The target is a DNA-binding transcriptional regulator of the MarR family, from Bacillales. Its binding site is formed by helices rich in aromatic and aliphatic side chains, along with several charged residues and a proline-rich loop.

Target sequence: MYYKQLAKHFFDYMVTTNIGPMEPPDPKDYSRGEVGILIHLAFRKDGVTSGLLSEALHVSTGRIASALKTLEKKQLIERREDLSDKRRVNVFITDKGRSTILKKHEEAIERMEKSLEKLGEEDAKKFVELSMRFFS

The binder is a 67-residue minibinder with three helices, and its starting sequence is: MSKNARFFAIFFRYFYLDDDEFTDEIEKEVEEAIEYFRKSGDPVGEFLAFILLGLLRERRRRRRRRR

Every structure and binding outcome here comes from computation, not from experiment. Each mutant is built on and compared with the reference, meaning the best design so far, which is initially the starting design.

Mutant 1, D to E at position 42 and E to S at position 58: predicted binding holds steady versus the reference. Binder position 42, in a loop, only grazes target F134 with either side chain, and position 58, in helix 3, stays similarly marginal to target K118. Neither edit is kept.

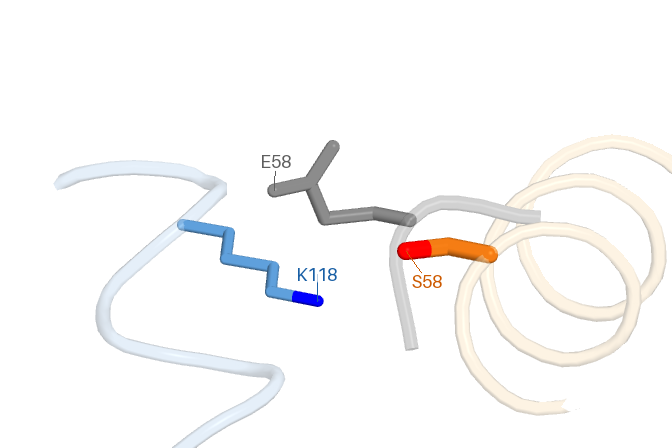
E to S at position 58 near target K118, with the old side chain in gray, the new one in orange and the target in blue. In every panel, a dashed line is a polar contact in that particular model; the text follows the consensus of the predictions, so the two can differ.

Mutant 2, Y to L at position 16, is expected to show weaker binding than the reference. Binder Y16, in helix 1, sits among target F11, V35, I39, K104, H105 and A108 and hydrogen bonds to H105. Leucine has neither the ring nor the hydroxyl, which may explain the loss, although the mutant cannot be placed reliably on the target. Tyrosine stays.

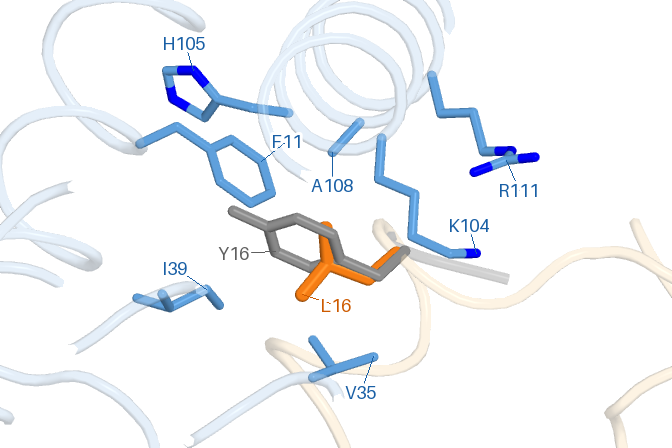
Y to L at position 16, with target F11, V35, I39, K104, H105 and A108.

Mutant 3 has F to Y at position 8 and D to E at position 42, and its predicted affinity is maintained. Binder F8, in helix 1, rests against target M14, I19, G20 and F135, whereas tyrosine retains only I19 and F135. Position 42 remains peripheral, and binder L17 loses its backbone hydrogen bond to target R111. These losses appear to cost little, and the reference is unchanged.

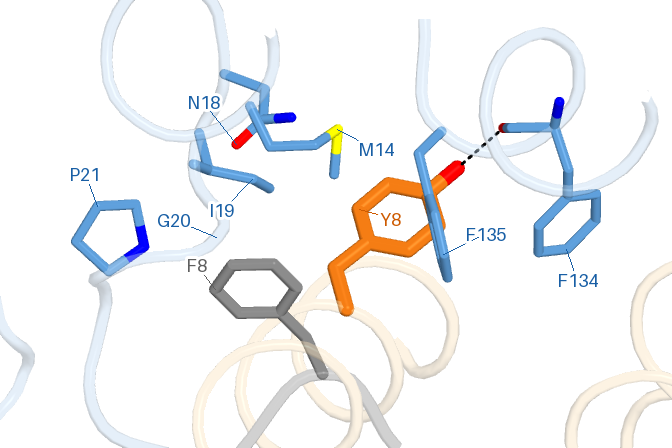
F to Y at position 8, with target M14, I19, G20 and F135.

Mutant 4, L to W at position 55: predicted binding improves over the reference. From helix 3, leucine reaches only target S115, while tryptophan also reaches L119 and F127. The larger ring probably covers hydrophobic surface that leucine leaves open. Contacts shift elsewhere too, including the loss of a salt bridge between binder D18 and target R111. This mutant becomes the reference.

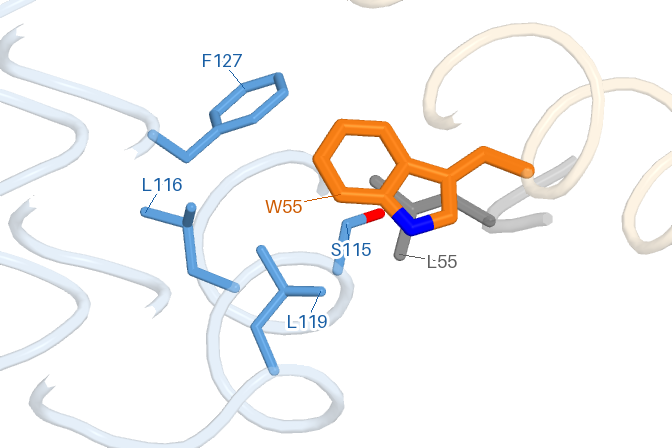
L to W at position 55, with target S115, L116, L119 and F127.

Mutant 5, F to V at position 12, is expected to bind on par with the reference. Binder F12, in helix 1, touches target F11, M14, V15, M22 and I39, while valine makes no lasting contact. Binder R13 gains a salt bridge to target D29, but the contacts do not really explain why losing so much packing is tolerated. The edit is not carried forward.

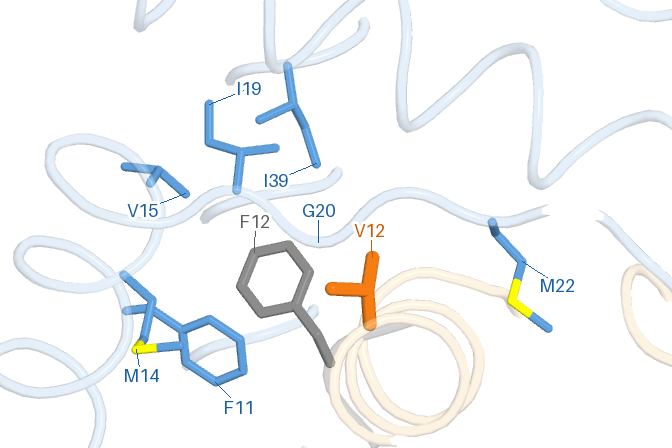
F to V at position 12, with target F11, M14, V15, M22 and I39.

Mutant 6 combines N to Q at position 4, F to W at position 15 and D to P at position 42, and its predicted affinity falls sharply. Binder F15, in helix 1, nestles among target F11, A108, R111 and M112, with a backbone hydrogen bond to R111. Binder N4 and D42 merely brush target F134. The mutant has no dependable bound model. Crowding by tryptophan is plausible, but proline could also distort the loop. All three edits are dropped.

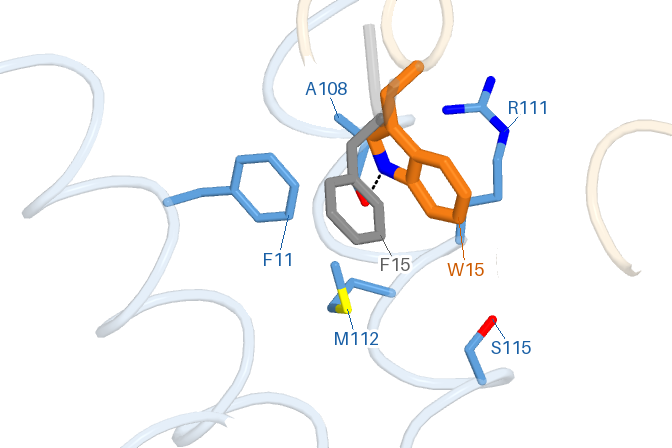
F to W at position 15, with target F11, A108, R111 and M112.

Mutant 7, R to E at position 13, F to W at position 22 and G to N at position 45: predicted binding deteriorates greatly versus the reference. Binder R13 lies against target M22 and R32, despite sharing the latter's charge. Binder F22 and G45 only skim target R32 and F134, respectively. Glutamate might seem a better neighbor for arginine, but the mutant's placement is uncertain, and the charge reversal cannot be separated from the added bulk in the loop and helix 3. The reference stands.

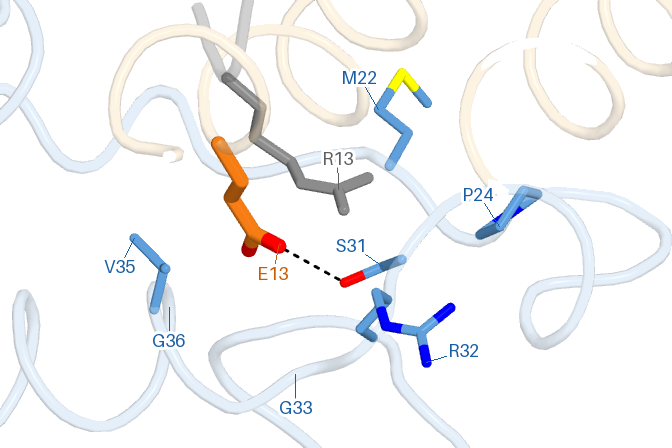
R to E at position 13, with target M22, P24 and R32.

Mutant 8, F to D at position 12 and Y to H at position 16, is expected to bind far more weakly than the reference. Both original rings contact target F11 and I39, and no trustworthy complex emerges without them. Burying aspartate in this nonpolar patch is probably costly in a way that valine is not, and histidine may fill the tyrosine's site poorly. Either edit could be responsible, and neither is kept.

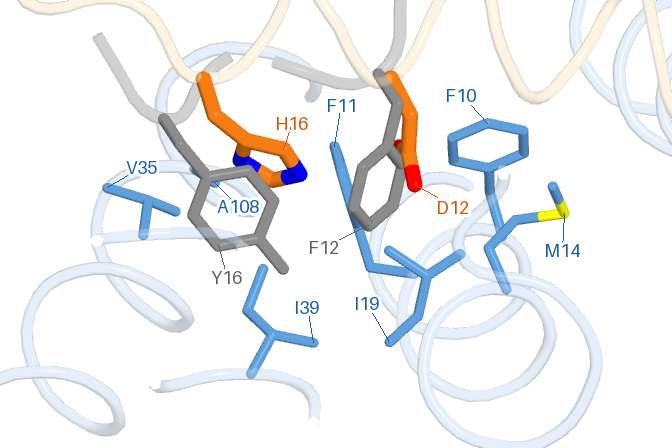
F to D at position 12 and Y to H at position 16, laid onto the reference pose, with target F11, M14, V35, I39 and A108.

Mutant 9 carries only F to Y at position 15, and its predicted affinity drops steeply. Its contacts cannot be assigned with confidence, but the sole chemical difference is a hydroxyl. The pocket formed by target F11, A108, R111 and M112 probably lacks the room or a polar partner for that group. A snug pocket would also fit the result with tryptophan in mutant 6. Phenylalanine stays.

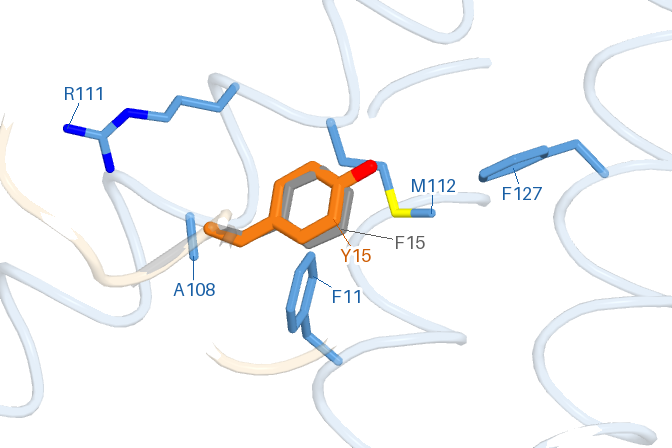
F to Y at position 15, with target F11, A108, R111, M112 and F127.

Mutant 10, N to K at position 4 and L to F at position 17: predicted binding improves over the reference. Where asparagine hardly reaches target F134, binder K4 lies along it and hydrogen bonds to its backbone. In the loop after helix 1, binder L17 touches target R32, whereas phenylalanine meets target Y30, S31 and V35. Both edits add contacts, at opposite ends of helix 1, so the credit cannot be divided. Both enter the reference.

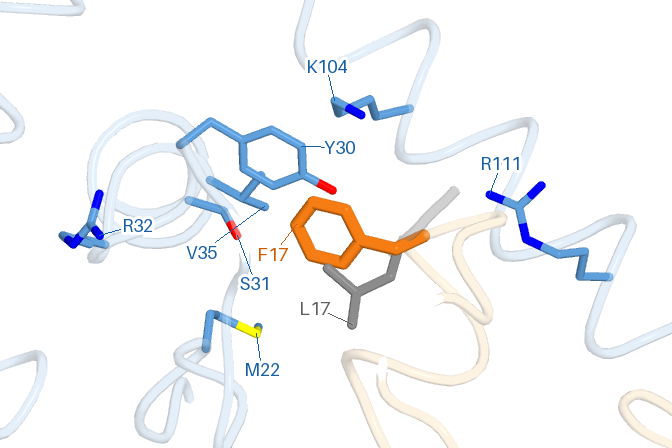
L to F at position 17, with target Y30, S31, R32 and V35.

Mutant 11, with F to L at position 8, W to I at position 55 and R to A at position 62, is expected to show much weaker binding than the reference. Binder F8 spans target M14, I19, G20, P21 and F135, and binder W55 covers target S115, L119 and F127. The mutant's binding mode is unresolved. Shrinking these side chains likely outweighs any relief from removing the charge of binder R62 near target K118. The edits are discarded.

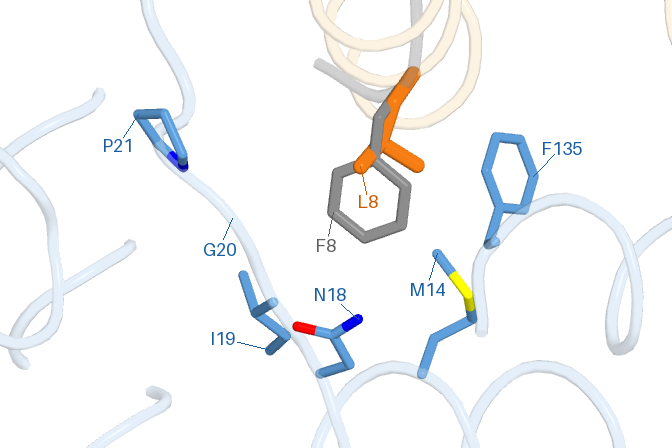
F to L at position 8, with target M14, I19, G20, P21 and F135.

Mutant 12 has I to T at position 51, and its computed affinity is maintained. This helix 3 residue touches target F127 before and after. Threonine is branched like isoleucine and retains a methyl group, which may be enough for that contact. The reference keeps isoleucine.

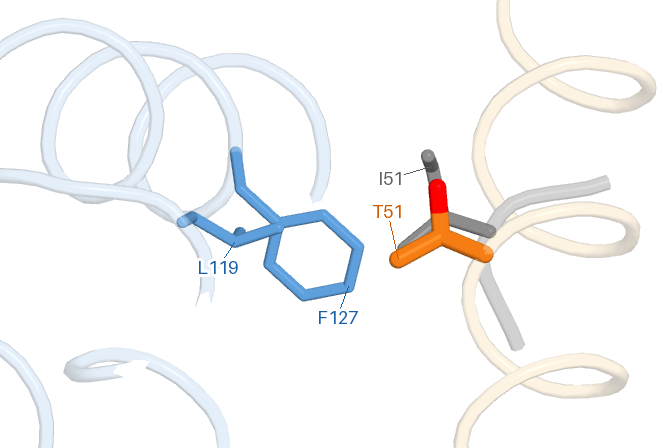
I to T at position 51, with target L119 and F127.

Mutant 13, Y to L at position 16 on the current background: predicted binding deteriorates severely versus the reference. Here binder Y16 contacts target F11, I39, K104, H105 and A108, with a hydrogen bond to H105 and a backbone one to R111. Leucine again yields no reliable complex and is not kept. A loss on two backgrounds suggests that hydrophobicity alone is insufficient here, though it does not separate the ring's role from the hydroxyl's.

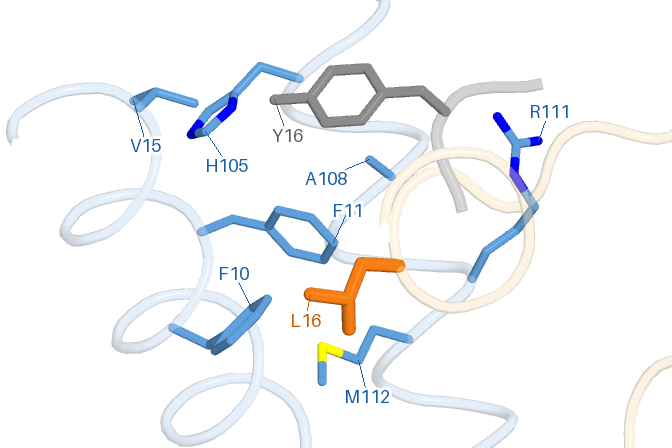
Y to L at position 16, laid onto the reference pose, with target F11, H105, A108 and R111.

Mutant 14, F to M at position 11 and P to E at position 43, is expected to bind about as well as the reference. In helix 1, methionine preserves the ring's contacts with target F127 and F135 but loses target F10, so a flexible hydrophobic chain seems an adequate substitute. Binder position 43 has no stable target contact in either form. Neither edit is adopted.

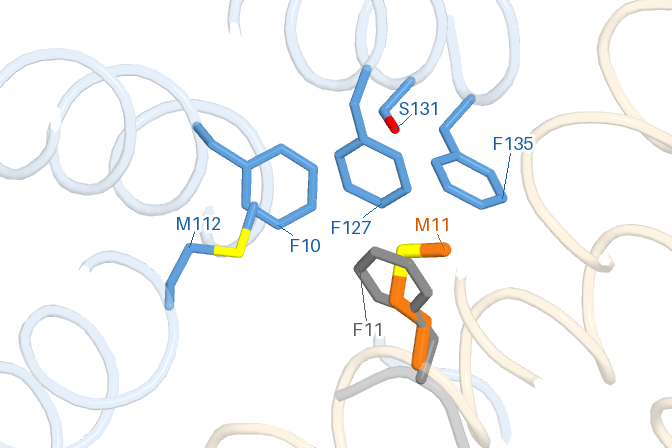
F to M at position 11, with target F10, F127 and F135.

Mutant 15 has I to V at position 51, and its predicted affinity is essentially unchanged. Valine still reaches target F127, which, together with the threonine result, suggests that the full length of isoleucine is unnecessary. The reference remains as it is.

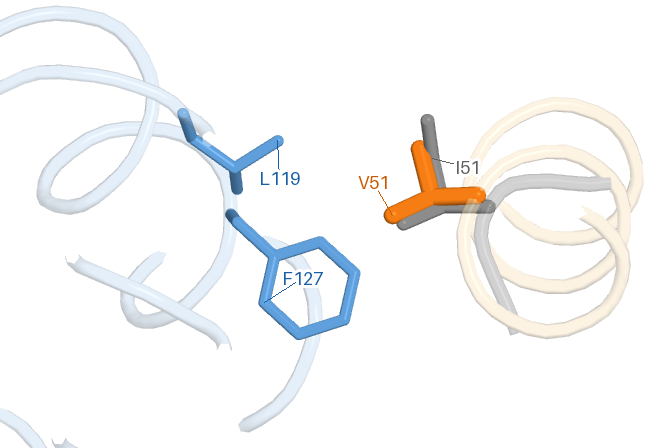
I to V at position 51, with target L119 and F127.

Mutant 16, T to D at position 23, I to T at position 51 and E to D at position 58: predicted binding improves over the reference. Binder position 23, in helix 2, has no persistent target contact either way. Binder T51 now touches target L119 as well as F127, and binder D58 preserves the salt bridge that glutamate makes with target K118. Nearby, binder W55 gains a hydrogen bond to the backbone of target S115. Shorter side chains may let helix 3 settle better, but threonine alone is neutral in mutant 12, and no single edit can be credited. All three are carried forward.

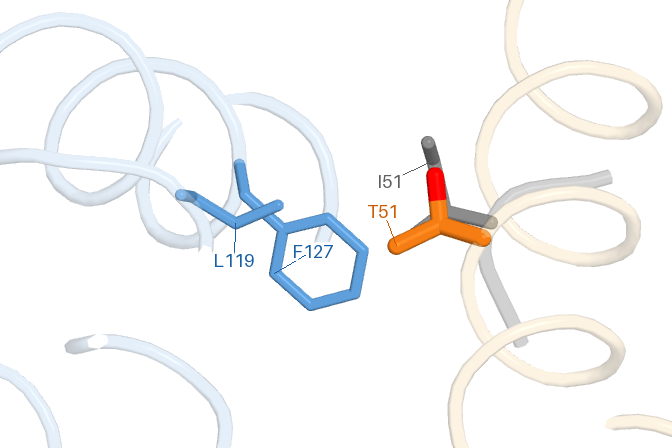
I to T at position 51, shown beside target L119 and F127.

Mutant 17, A to S at position 9 and E to L at position 25, is expected to show binding on par with the reference. Binder A9 leans on target E23, and serine instead hydrogen bonds to that residue's backbone. In helix 2, position 25 trades target Y30 for D26 and D29. Binder W55 loses its hydrogen bond to target S115, so gains and losses may cancel. The edits are not kept.

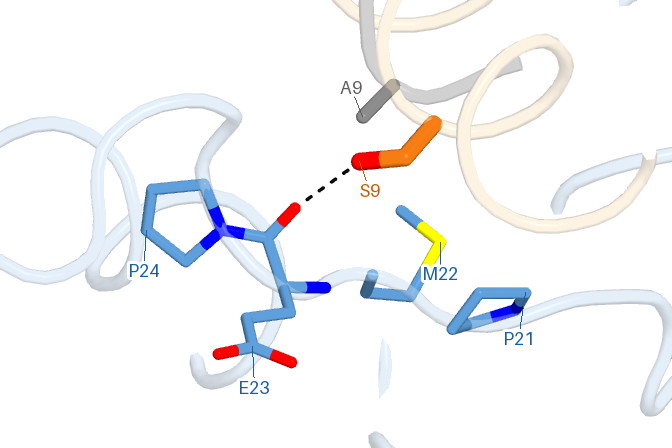
A to S at position 9, with target P21, M22, E23 and P24.

Mutant 18 has R to K at position 38, and its predicted affinity is maintained. This helix 2 position keeps its positive charge and does not steadily engage the target with either side chain. Arginine stays.

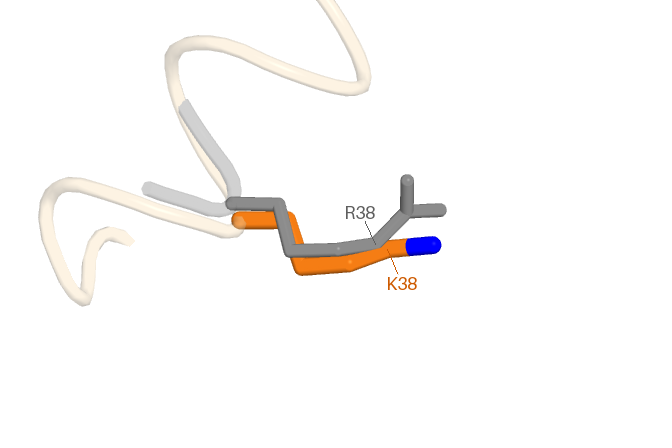
R to K at position 38, with no target residue close enough to draw.

The best design overall is mutant 16, which is predicted to bind far better than the starting design and has a confidently modelled interface. It differs from the start by carrying K4, F17, D23, T51, W55 and D58.

Final sequence: MSKKARFFAIFFRYFYFDDDEFDDEIEKEVEEAIEYFRKSGDPVGEFLAFTLLGWLRDRRRRRRRRR

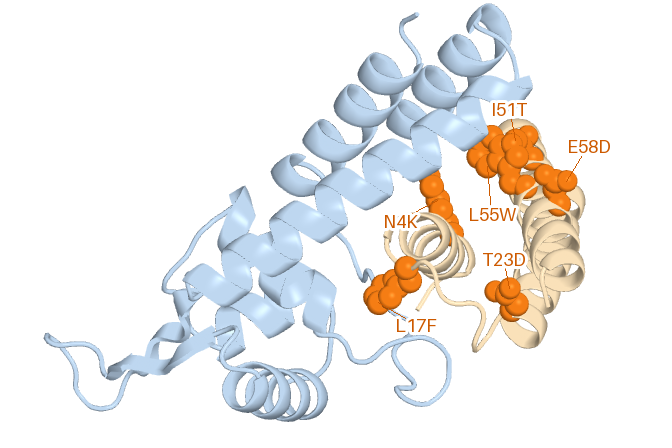
The final complex, with the target in pale blue, the binder in pale orange and the side chains that differ from the start as orange spheres.

The predictions favor a binder that presents an aromatic face on helix 1 and a largely hydrophobic face on helix 3. The clearest preferences are phenylalanine at position 15, against target F11, A108, R111 and M112, and tyrosine at position 16, hydrogen bonded to target H105. Tryptophan at position 55, over target S115, L119 and F127, is the only gain traced to a single edit. Binder F7, F8, F37, V44, F47 and L48 add nonpolar cover around target F127, L130, F134 and F135. Lysine at 4 and phenylalanine at 17 are favored as a pair, and aspartates at 23 and 58 with threonine at 51 as a set.

There is latitude elsewhere: position 8 accepts tyrosine, 11 methionine, 12 valine, and 51 valine or threonine, all with little change in predicted binding. The predictions argue against a hydroxyl on the ring at 15 and against leucine at 16. With less certainty, because these edits occur only in combinations, they also disfavor tryptophan at 15, aspartate at 12 with histidine at 16, smaller aliphatic side chains at both 8 and 55, and charge reversal at 13 alongside added bulk at 22 and 45.